# Fitting a minibinder to a tRNA synthetase RNA-binding protein

The surface this binder covers has a hydrophobic center, where a phenylalanine and a proline on a helix lie near two isoleucines. A glycine and serine loop borders one side, and positively charged side chains line another. The target is a tRNA synthetase RNA-binding protein, possibly just one domain of it.

Target sequence: MTAPAPQHVSIGSESIRLSPFLKFAGILDSGGDAKEAIIDGYVTVNGEVERRRGRQLQLGDVVGFEGRAFRVQA

Starting binder, 94 residues: SPELAKLIDQAIIRLKNWGYKLAAAAIKDPDARRSASSILDLADKHLKKFIKASKSFTSPEEIREEVNKAIIALILKADDVDDRLEAEEEAANQ

The binder lays its third helix across this surface, and W18 on its first helix joins in against the target's F24. All structures and binding effects described here come from computation, not experiment. Each candidate is built on the running best and compared with it, beginning with the starting design.

## 1. K21S and I72F

Binder K21, on helix 1, only grazes target D29, while I72, on helix 3, nestles among target I11, I16 and F24. What happens when the first shrinks to serine and the second grows to phenylalanine?

Prediction: The candidate ranks far worse and is set aside. It has no reliable modelled position on the target. The ring may crowd the hydrophobic center, but the two substitutions cannot be judged separately.

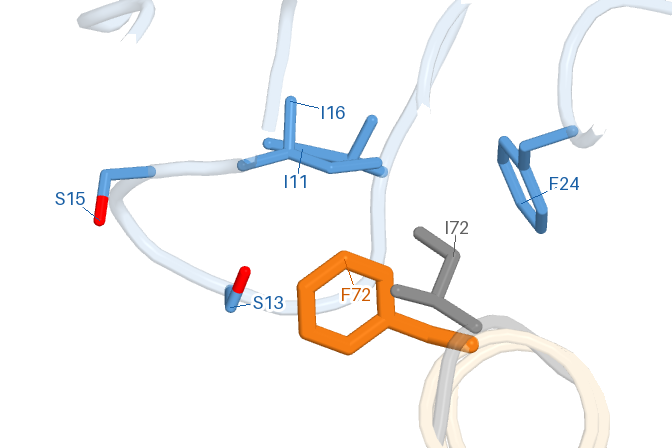
I72F, with the old side chain in gray, the new one in orange, and target residues including I11, I16 and F24 in blue. Only one of the repeated predictions is pictured each time, with dashes for its possible hydrogen bonds; some don't hold up in repeat predictions, and the text doesn't count them.

## 2. D79Q

On helix 3, binder D79 forms a salt bridge with target K23. Can a longer, neutral glutamine take its place?

Prediction: This is a poorer predicted binder, so D79 stays. How it docks is uncertain. Glutamine can form hydrogen bonds, but the lysine probably favors a negatively charged partner.

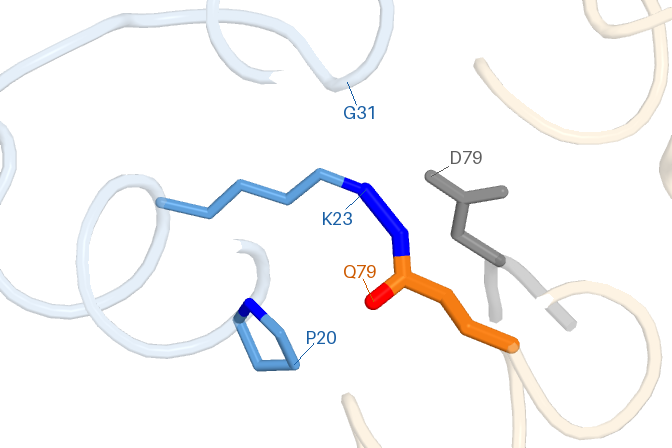
D79Q beside target P20, K23 and G31.

## 3. N68L

Binder N68, on helix 3, hydrogen-bonds to the backbone of target S10 and rests against F24. How does leucine, similar in size but hydrophobic, fare here?

Prediction: The substitution is computed to be strongly unfavorable and is dropped. No dependable complex emerges. Leucine's side chain cannot form a hydrogen bond, so it may cover a polar backbone group without offering it a partner.

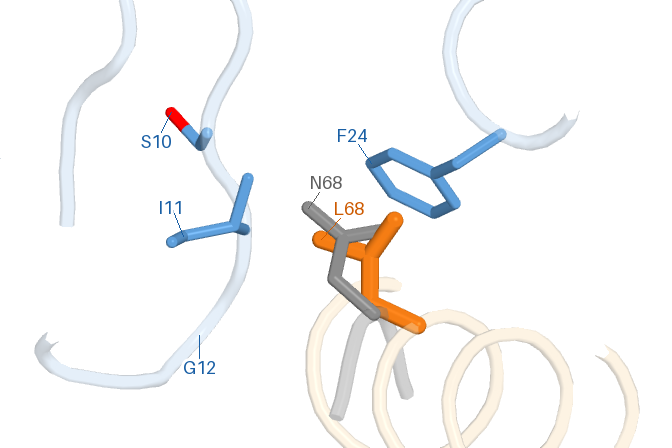
N68L with target S10, I11, G12 and F24.

## 4. E86Q

Toward the end of helix 3, binder E86 lies against target R17 and forms a salt bridge with it. What if glutamine keeps the shape but removes the charge?

Prediction: The candidate ranks about the same, and the running best stands. Q86 has no lasting contact, and the binder shifts, separating its E65 from target G12, D83 from R17 and L85 from R53. This particular set of outlying contacts seems dispensable.

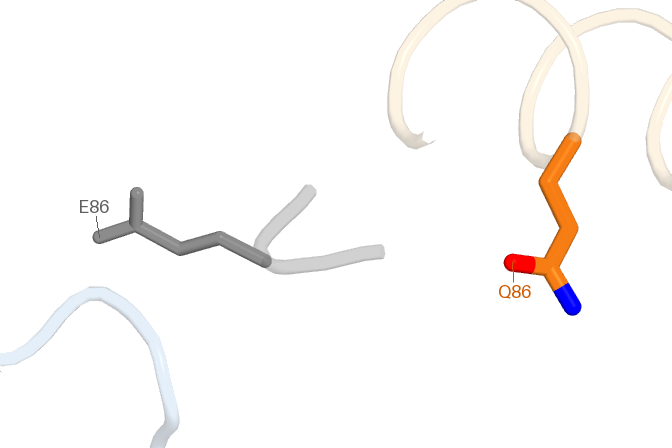
E86Q, with the earlier binder overlaid on the new pose and no target residue near enough to draw.

## 5. R14K and I71T

Two binder residues approach target F24: R14 brushes it from helix 1, and I71 presses against it from helix 3. What follows from making them lysine and threonine?

Prediction: The pair ranks worse and is not kept. Its placement on the target is unresolved. The smaller, more polar threonine plausibly covers the ring less well, although R14K may contribute.

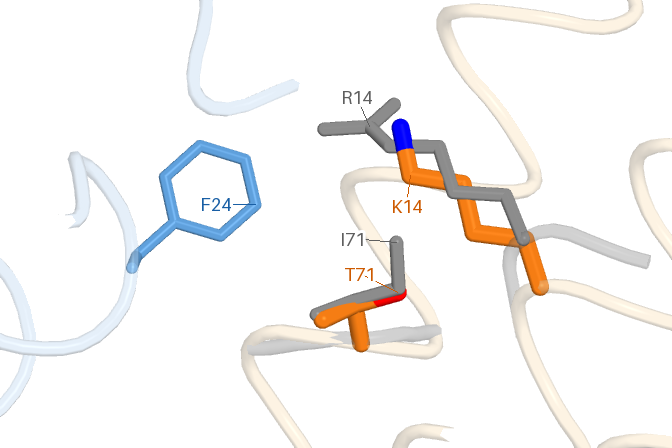
I71T and R14K around target F24.

## 6. E89K

Binder E89, late in helix 3, makes a salt bridge with target R53. What does reversing its charge do?

Prediction: The ranking hardly moves, and E89 is retained. K89 finds no steady partner. Binder D83 trades target R17 for salt bridges with K35 and R53, while binder L85 leaves R53 and E86 loses its bridge to R17. The new charge pairs may offset those lost.

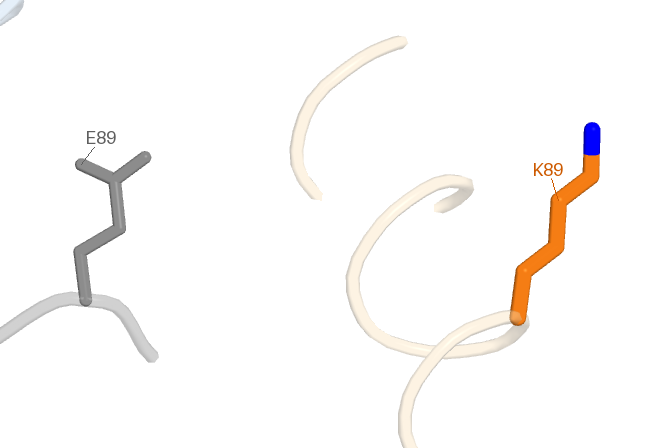
E89K, with the earlier binder overlaid on the new pose and no target residue within drawing range.

## 7. I71Y

Binder I71 sits against the aromatic ring of target F24. How does tyrosine, with a ring of its own, compare?

Prediction: Tyrosine makes a far poorer predicted binder, so isoleucine remains. With no trustworthy pose to inspect, we can only infer that the space suits a compact hydrophobic side chain more than a long ring with a polar tip.

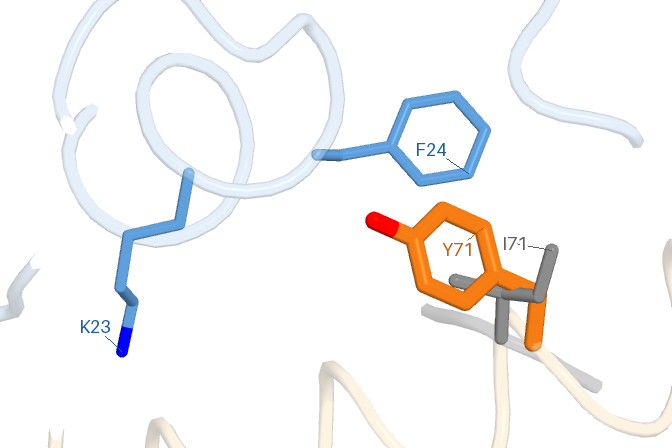
I71Y next to target K23 and F24.

## 8. D79E

Return to binder D79 and its salt bridge with target K23. What happens if glutamate keeps the charge and adds one methylene group?

Prediction: The candidate ranks far better and becomes the running best. E79 keeps the bridge, hydrogen-bonds to target S19 and lies against S19, P20 and K23. The binder also shifts: D83 and E86 exchange their bridges to target R17 for R53 and K35 respectively, and L85 leaves R53. Since the equally long glutamine ranks worse than aspartate, the gain probably needs reach and charge together.

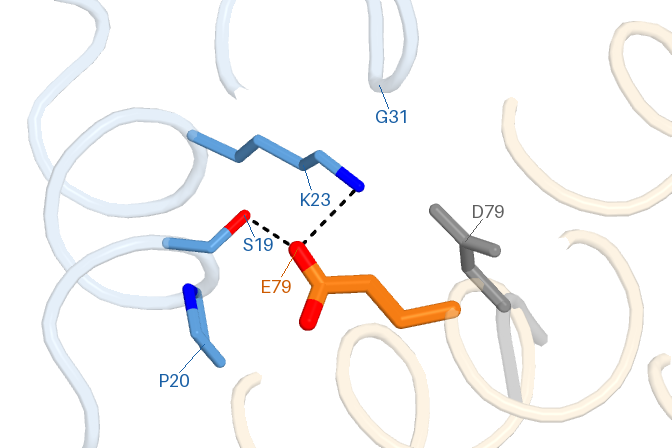
D79E among target S19, P20, K23 and G31.

## 9. K69F

In the running best, which now carries E79, binder K69 on helix 3 lies along target G12 and S13. How does phenylalanine do beside this loop?

Prediction: The change is computed to be unfavorable, and K69 stays. F69 only skims target I11, G12 and S13. A flexible lysine may follow this small, polar stretch more closely than a rigid ring can.

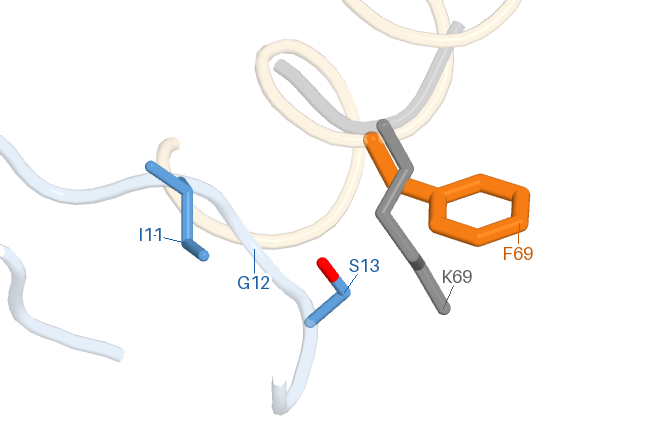
K69F alongside target I11, G12 and S13.

## 10. N68H

Binder N68 still bonds to the backbone of target S10 and touches F24. What do we expect from histidine, a polar ring?

Prediction: The two designs rank about level, so N68 is kept. H68 preserves the hydrogen bond and fits against target S10, I11 and F24. Set beside the leucine result, this suggests that hydrogen bonding matters more here than extra packing.

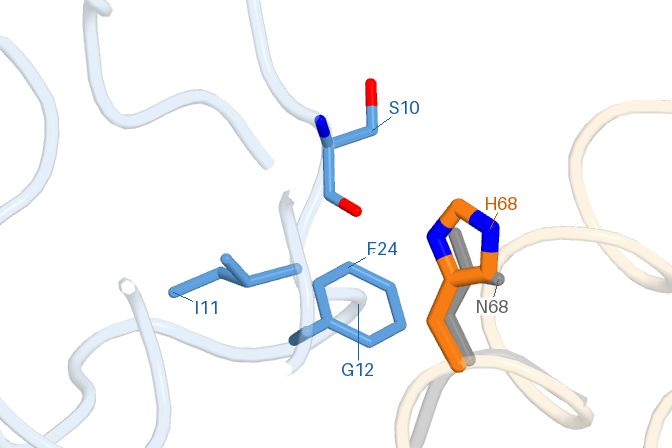
N68H with target S10, I11, G12 and F24.

## 11. R14F and I75Y

Binder R14 scarcely reaches target F24, whereas I75, on helix 3, is tucked against P20, K23 and F24. What if both positions become aromatic?

Prediction: This candidate ranks far worse and is discarded. The modelled complex is too uncertain to read. Tyrosine may be too bulky against the target helix, but its effect is entangled with that of R14F.

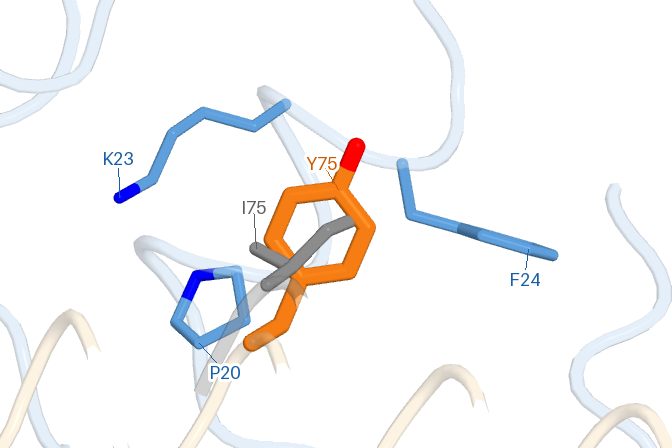
I75Y facing target P20, K23 and F24.

## 12. I75A

Now consider a smaller residue in place of binder I75. How does alanine, with only a methyl group, serve where isoleucine meets target P20, K23 and F24?

Prediction: Alanine gives a much poorer predicted binder and is not adopted. No clear binding arrangement appears. Trimming the side chain likely leaves a gap in the middle of the interface.

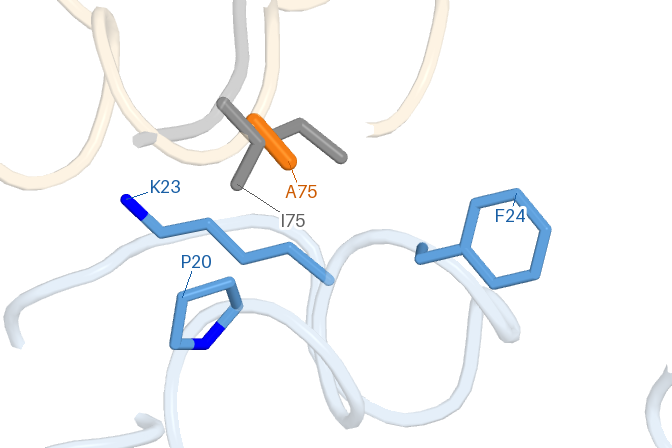
I75A facing target P20, K23 and F24.

## 13. E86W

In the running best, binder E86 forms a salt bridge with target K35. What comes of putting a large tryptophan there?

Prediction: It ranks worse, and E86 remains. W86 settles against target R17, R53 and G54, but binder E79 loses contact with P20 and D83 loses its bridge to R53. Since removing this charge costs little in the starting design, the likelier problem is bulk that disturbs neighboring contacts.

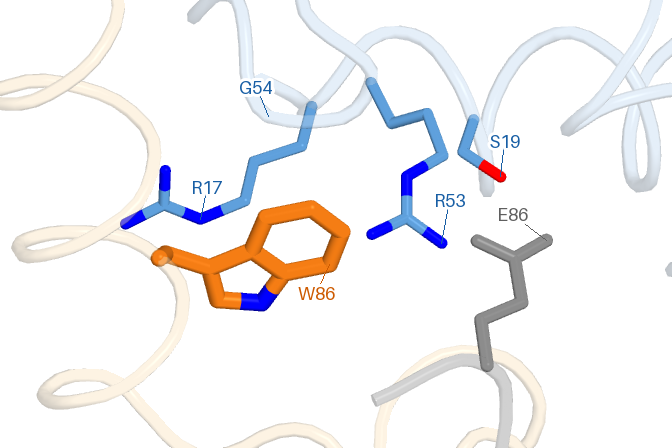
E86W near target R17, S19, R53 and G54, with the earlier binder overlaid on the new pose.

## 14. I75F

Phenylalanine is hydrophobic like binder I75, but larger and flatter. How does it fare in isoleucine's place against target P20, K23 and F24?

Prediction: The swap is computed to be highly unfavorable, leaving the running best unchanged. Its docking cannot be established. Hydrophobicity alone appears insufficient, and the poor showing of alanine as well points to a requirement for size and shape.

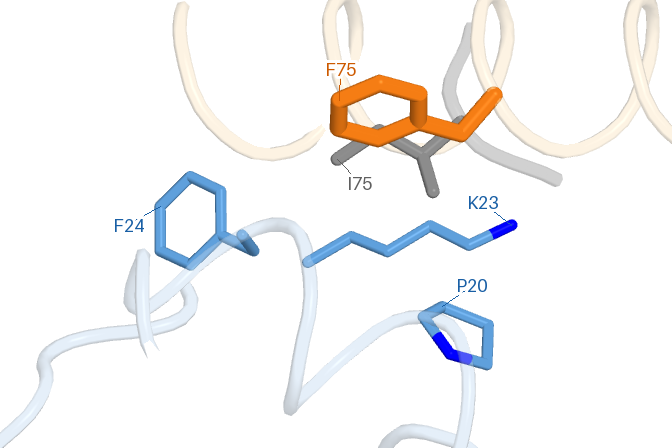
I75F by target P20, K23 and F24, with the variant overlaid on the earlier pose.

## 15. D31K and E65A

Binder D31 lies in a loop with no consistent target contact, and E65, on helix 3, rests on target G12. What happens when the first reverses its charge and the second is cut back to alanine?

Prediction: The pair ranks better, and both substitutions join the running best. K31 has no steady partner in this model, A65 only grazes target G12, and binder K69 loses its contact with G12. These contacts do not explain the gain. Removing two negative charges may help at longer range, but neither substitution can be credited alone.

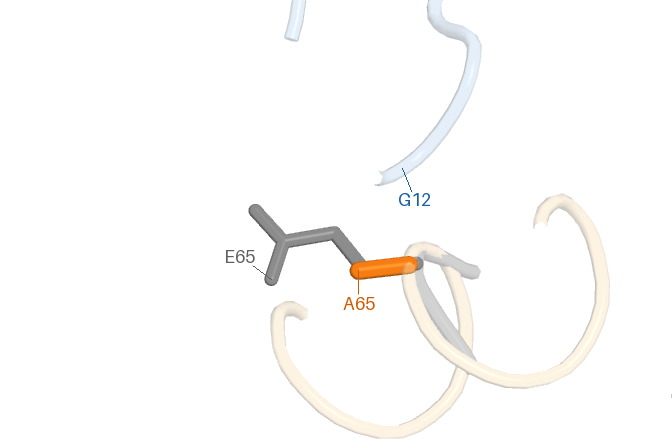
E65A beside target G12.

## 16. I75D

The target residues touching binder I75 include the positive K23 as well as P20 and F24. What does a negatively charged aspartate do in this setting?

Prediction: The result is a far poorer predicted binder, and I75 is kept. There is no credible pose to examine. Burying a charge beside proline and phenylalanine, while giving up hydrophobic packing, probably costs more than any attraction to the lysine returns.

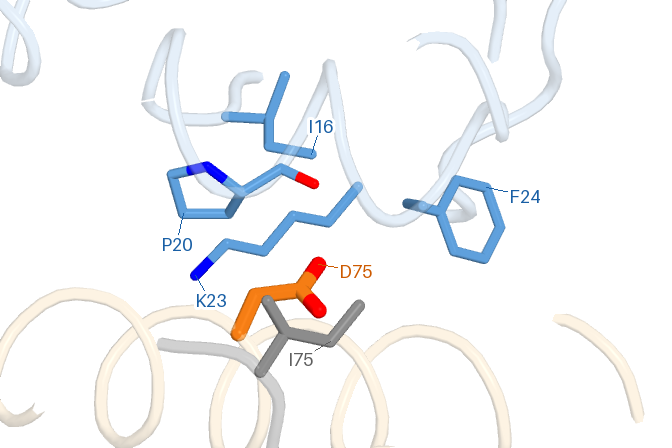
I75D by target I16, P20, K23 and F24, with the variant overlaid on the earlier pose.

## 17. I71F and E79Q

Binder I71 contacts target F24, while E79 hydrogen-bonds to S19, touches P20 and pairs with K23. How does the design respond to a ring at the first position and a neutral amide at the second?

Prediction: It ranks far worse, and neither change is carried forward. The bound arrangement is uncertain. Either substitution could be responsible, since one echoes the added bulk of I71Y and the other the lost charge of D79Q.

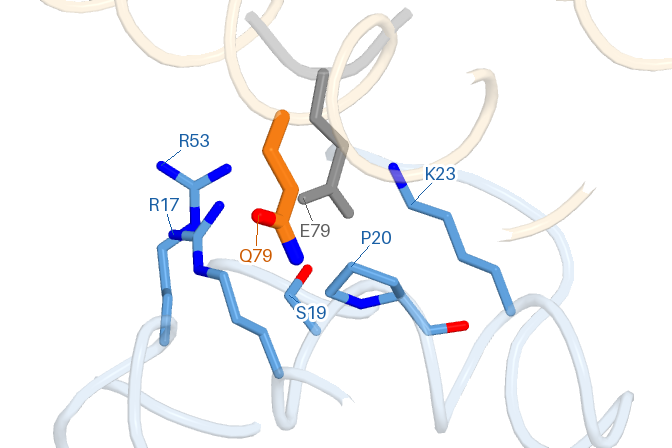
E79Q among target R17, S19, P20, K23 and R53, with the variant overlaid on the earlier pose.

## 18. R34I

Binder R34 sits in a loop and makes no sustained contact with the target. What effect, if any, does a hydrophobic isoleucine have there?

Prediction: The substitution is computed to be favorable and enters the running best. I34 has no steady target contact either, though binder A65 now rests against target G12. An indirect effect on loop shape or overall charge is possible, but the contacts leave the reason open.

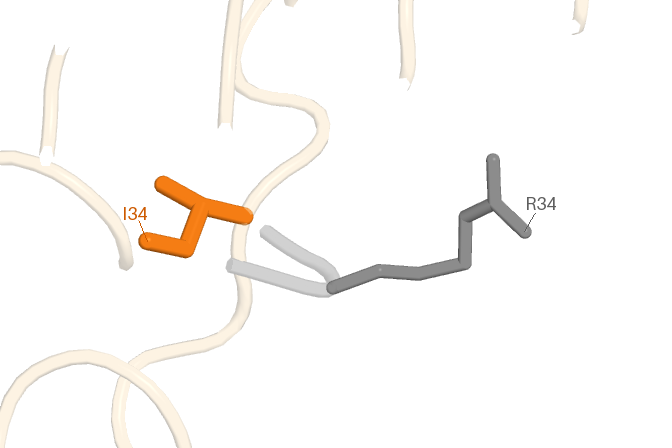
R34I, with the earlier binder overlaid on the new pose and no target residue close enough to show.

## What does this target want from a binder?

The best design overall carries D31K, R34I, E65A and D79E. It ranks far better than the start, and its interface is predicted with confidence.

Final binder: SPELAKLIDQAIIRLKNWGYKLAAAAIKDPKARISASSILDLADKHLKKFIKASKSFTSPEEIRAEVNKAIIALILKAEDVDDRLEAEEEAANQ

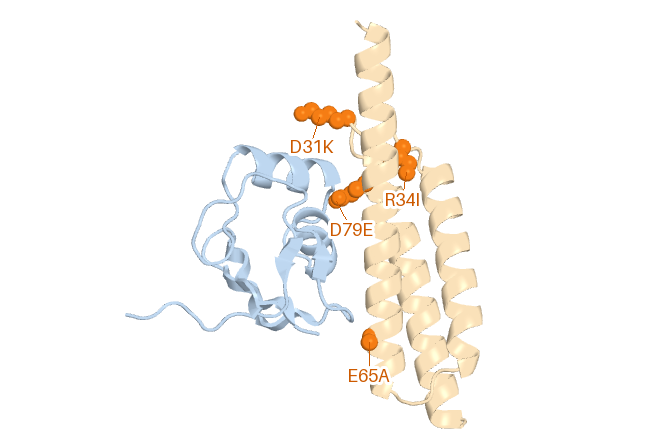
The whole final complex, with the target in pale blue, the binder in pale orange and the side chains that differ from the start as orange spheres.

At the center, the predictions favor compact, branched hydrophobic side chains. Binder I71, I72 and I75 gather with W18 around target F24, with I72 also reaching I11 and I16, and I75 covering P20 and K23. The evidence is firmest at position 75, where smaller, aromatic and charged replacements each rank far worse. Position 72 is changed only as part of a pair, and W18 is untested.

Beside that center, they favor well-matched polar groups. Binder position 68 suits a side chain that can hydrogen-bond to the backbone of target S10, either asparagine or histidine. Position 79 suits glutamate, which in the final model bonds to target S19 and forms salt bridges with K23 and R53.

The rim looks more adaptable. In the final model, binder L76 lies against target R17 and P20, and binder D80, D83 and K31 pair with target R17, R53 and E36 respectively. Neutralizing binder position 86 or reversing the charge at 89 changes little in the starting design. The predictions also favor K31 together with A65, and I34, for reasons that remain unclear.

What they advise against is an aromatic ring at binder position 69, 71, 75 or 86, a very small or acidic residue at 75, and the loss of either the hydrogen bond at 68 or the negative charge at 79.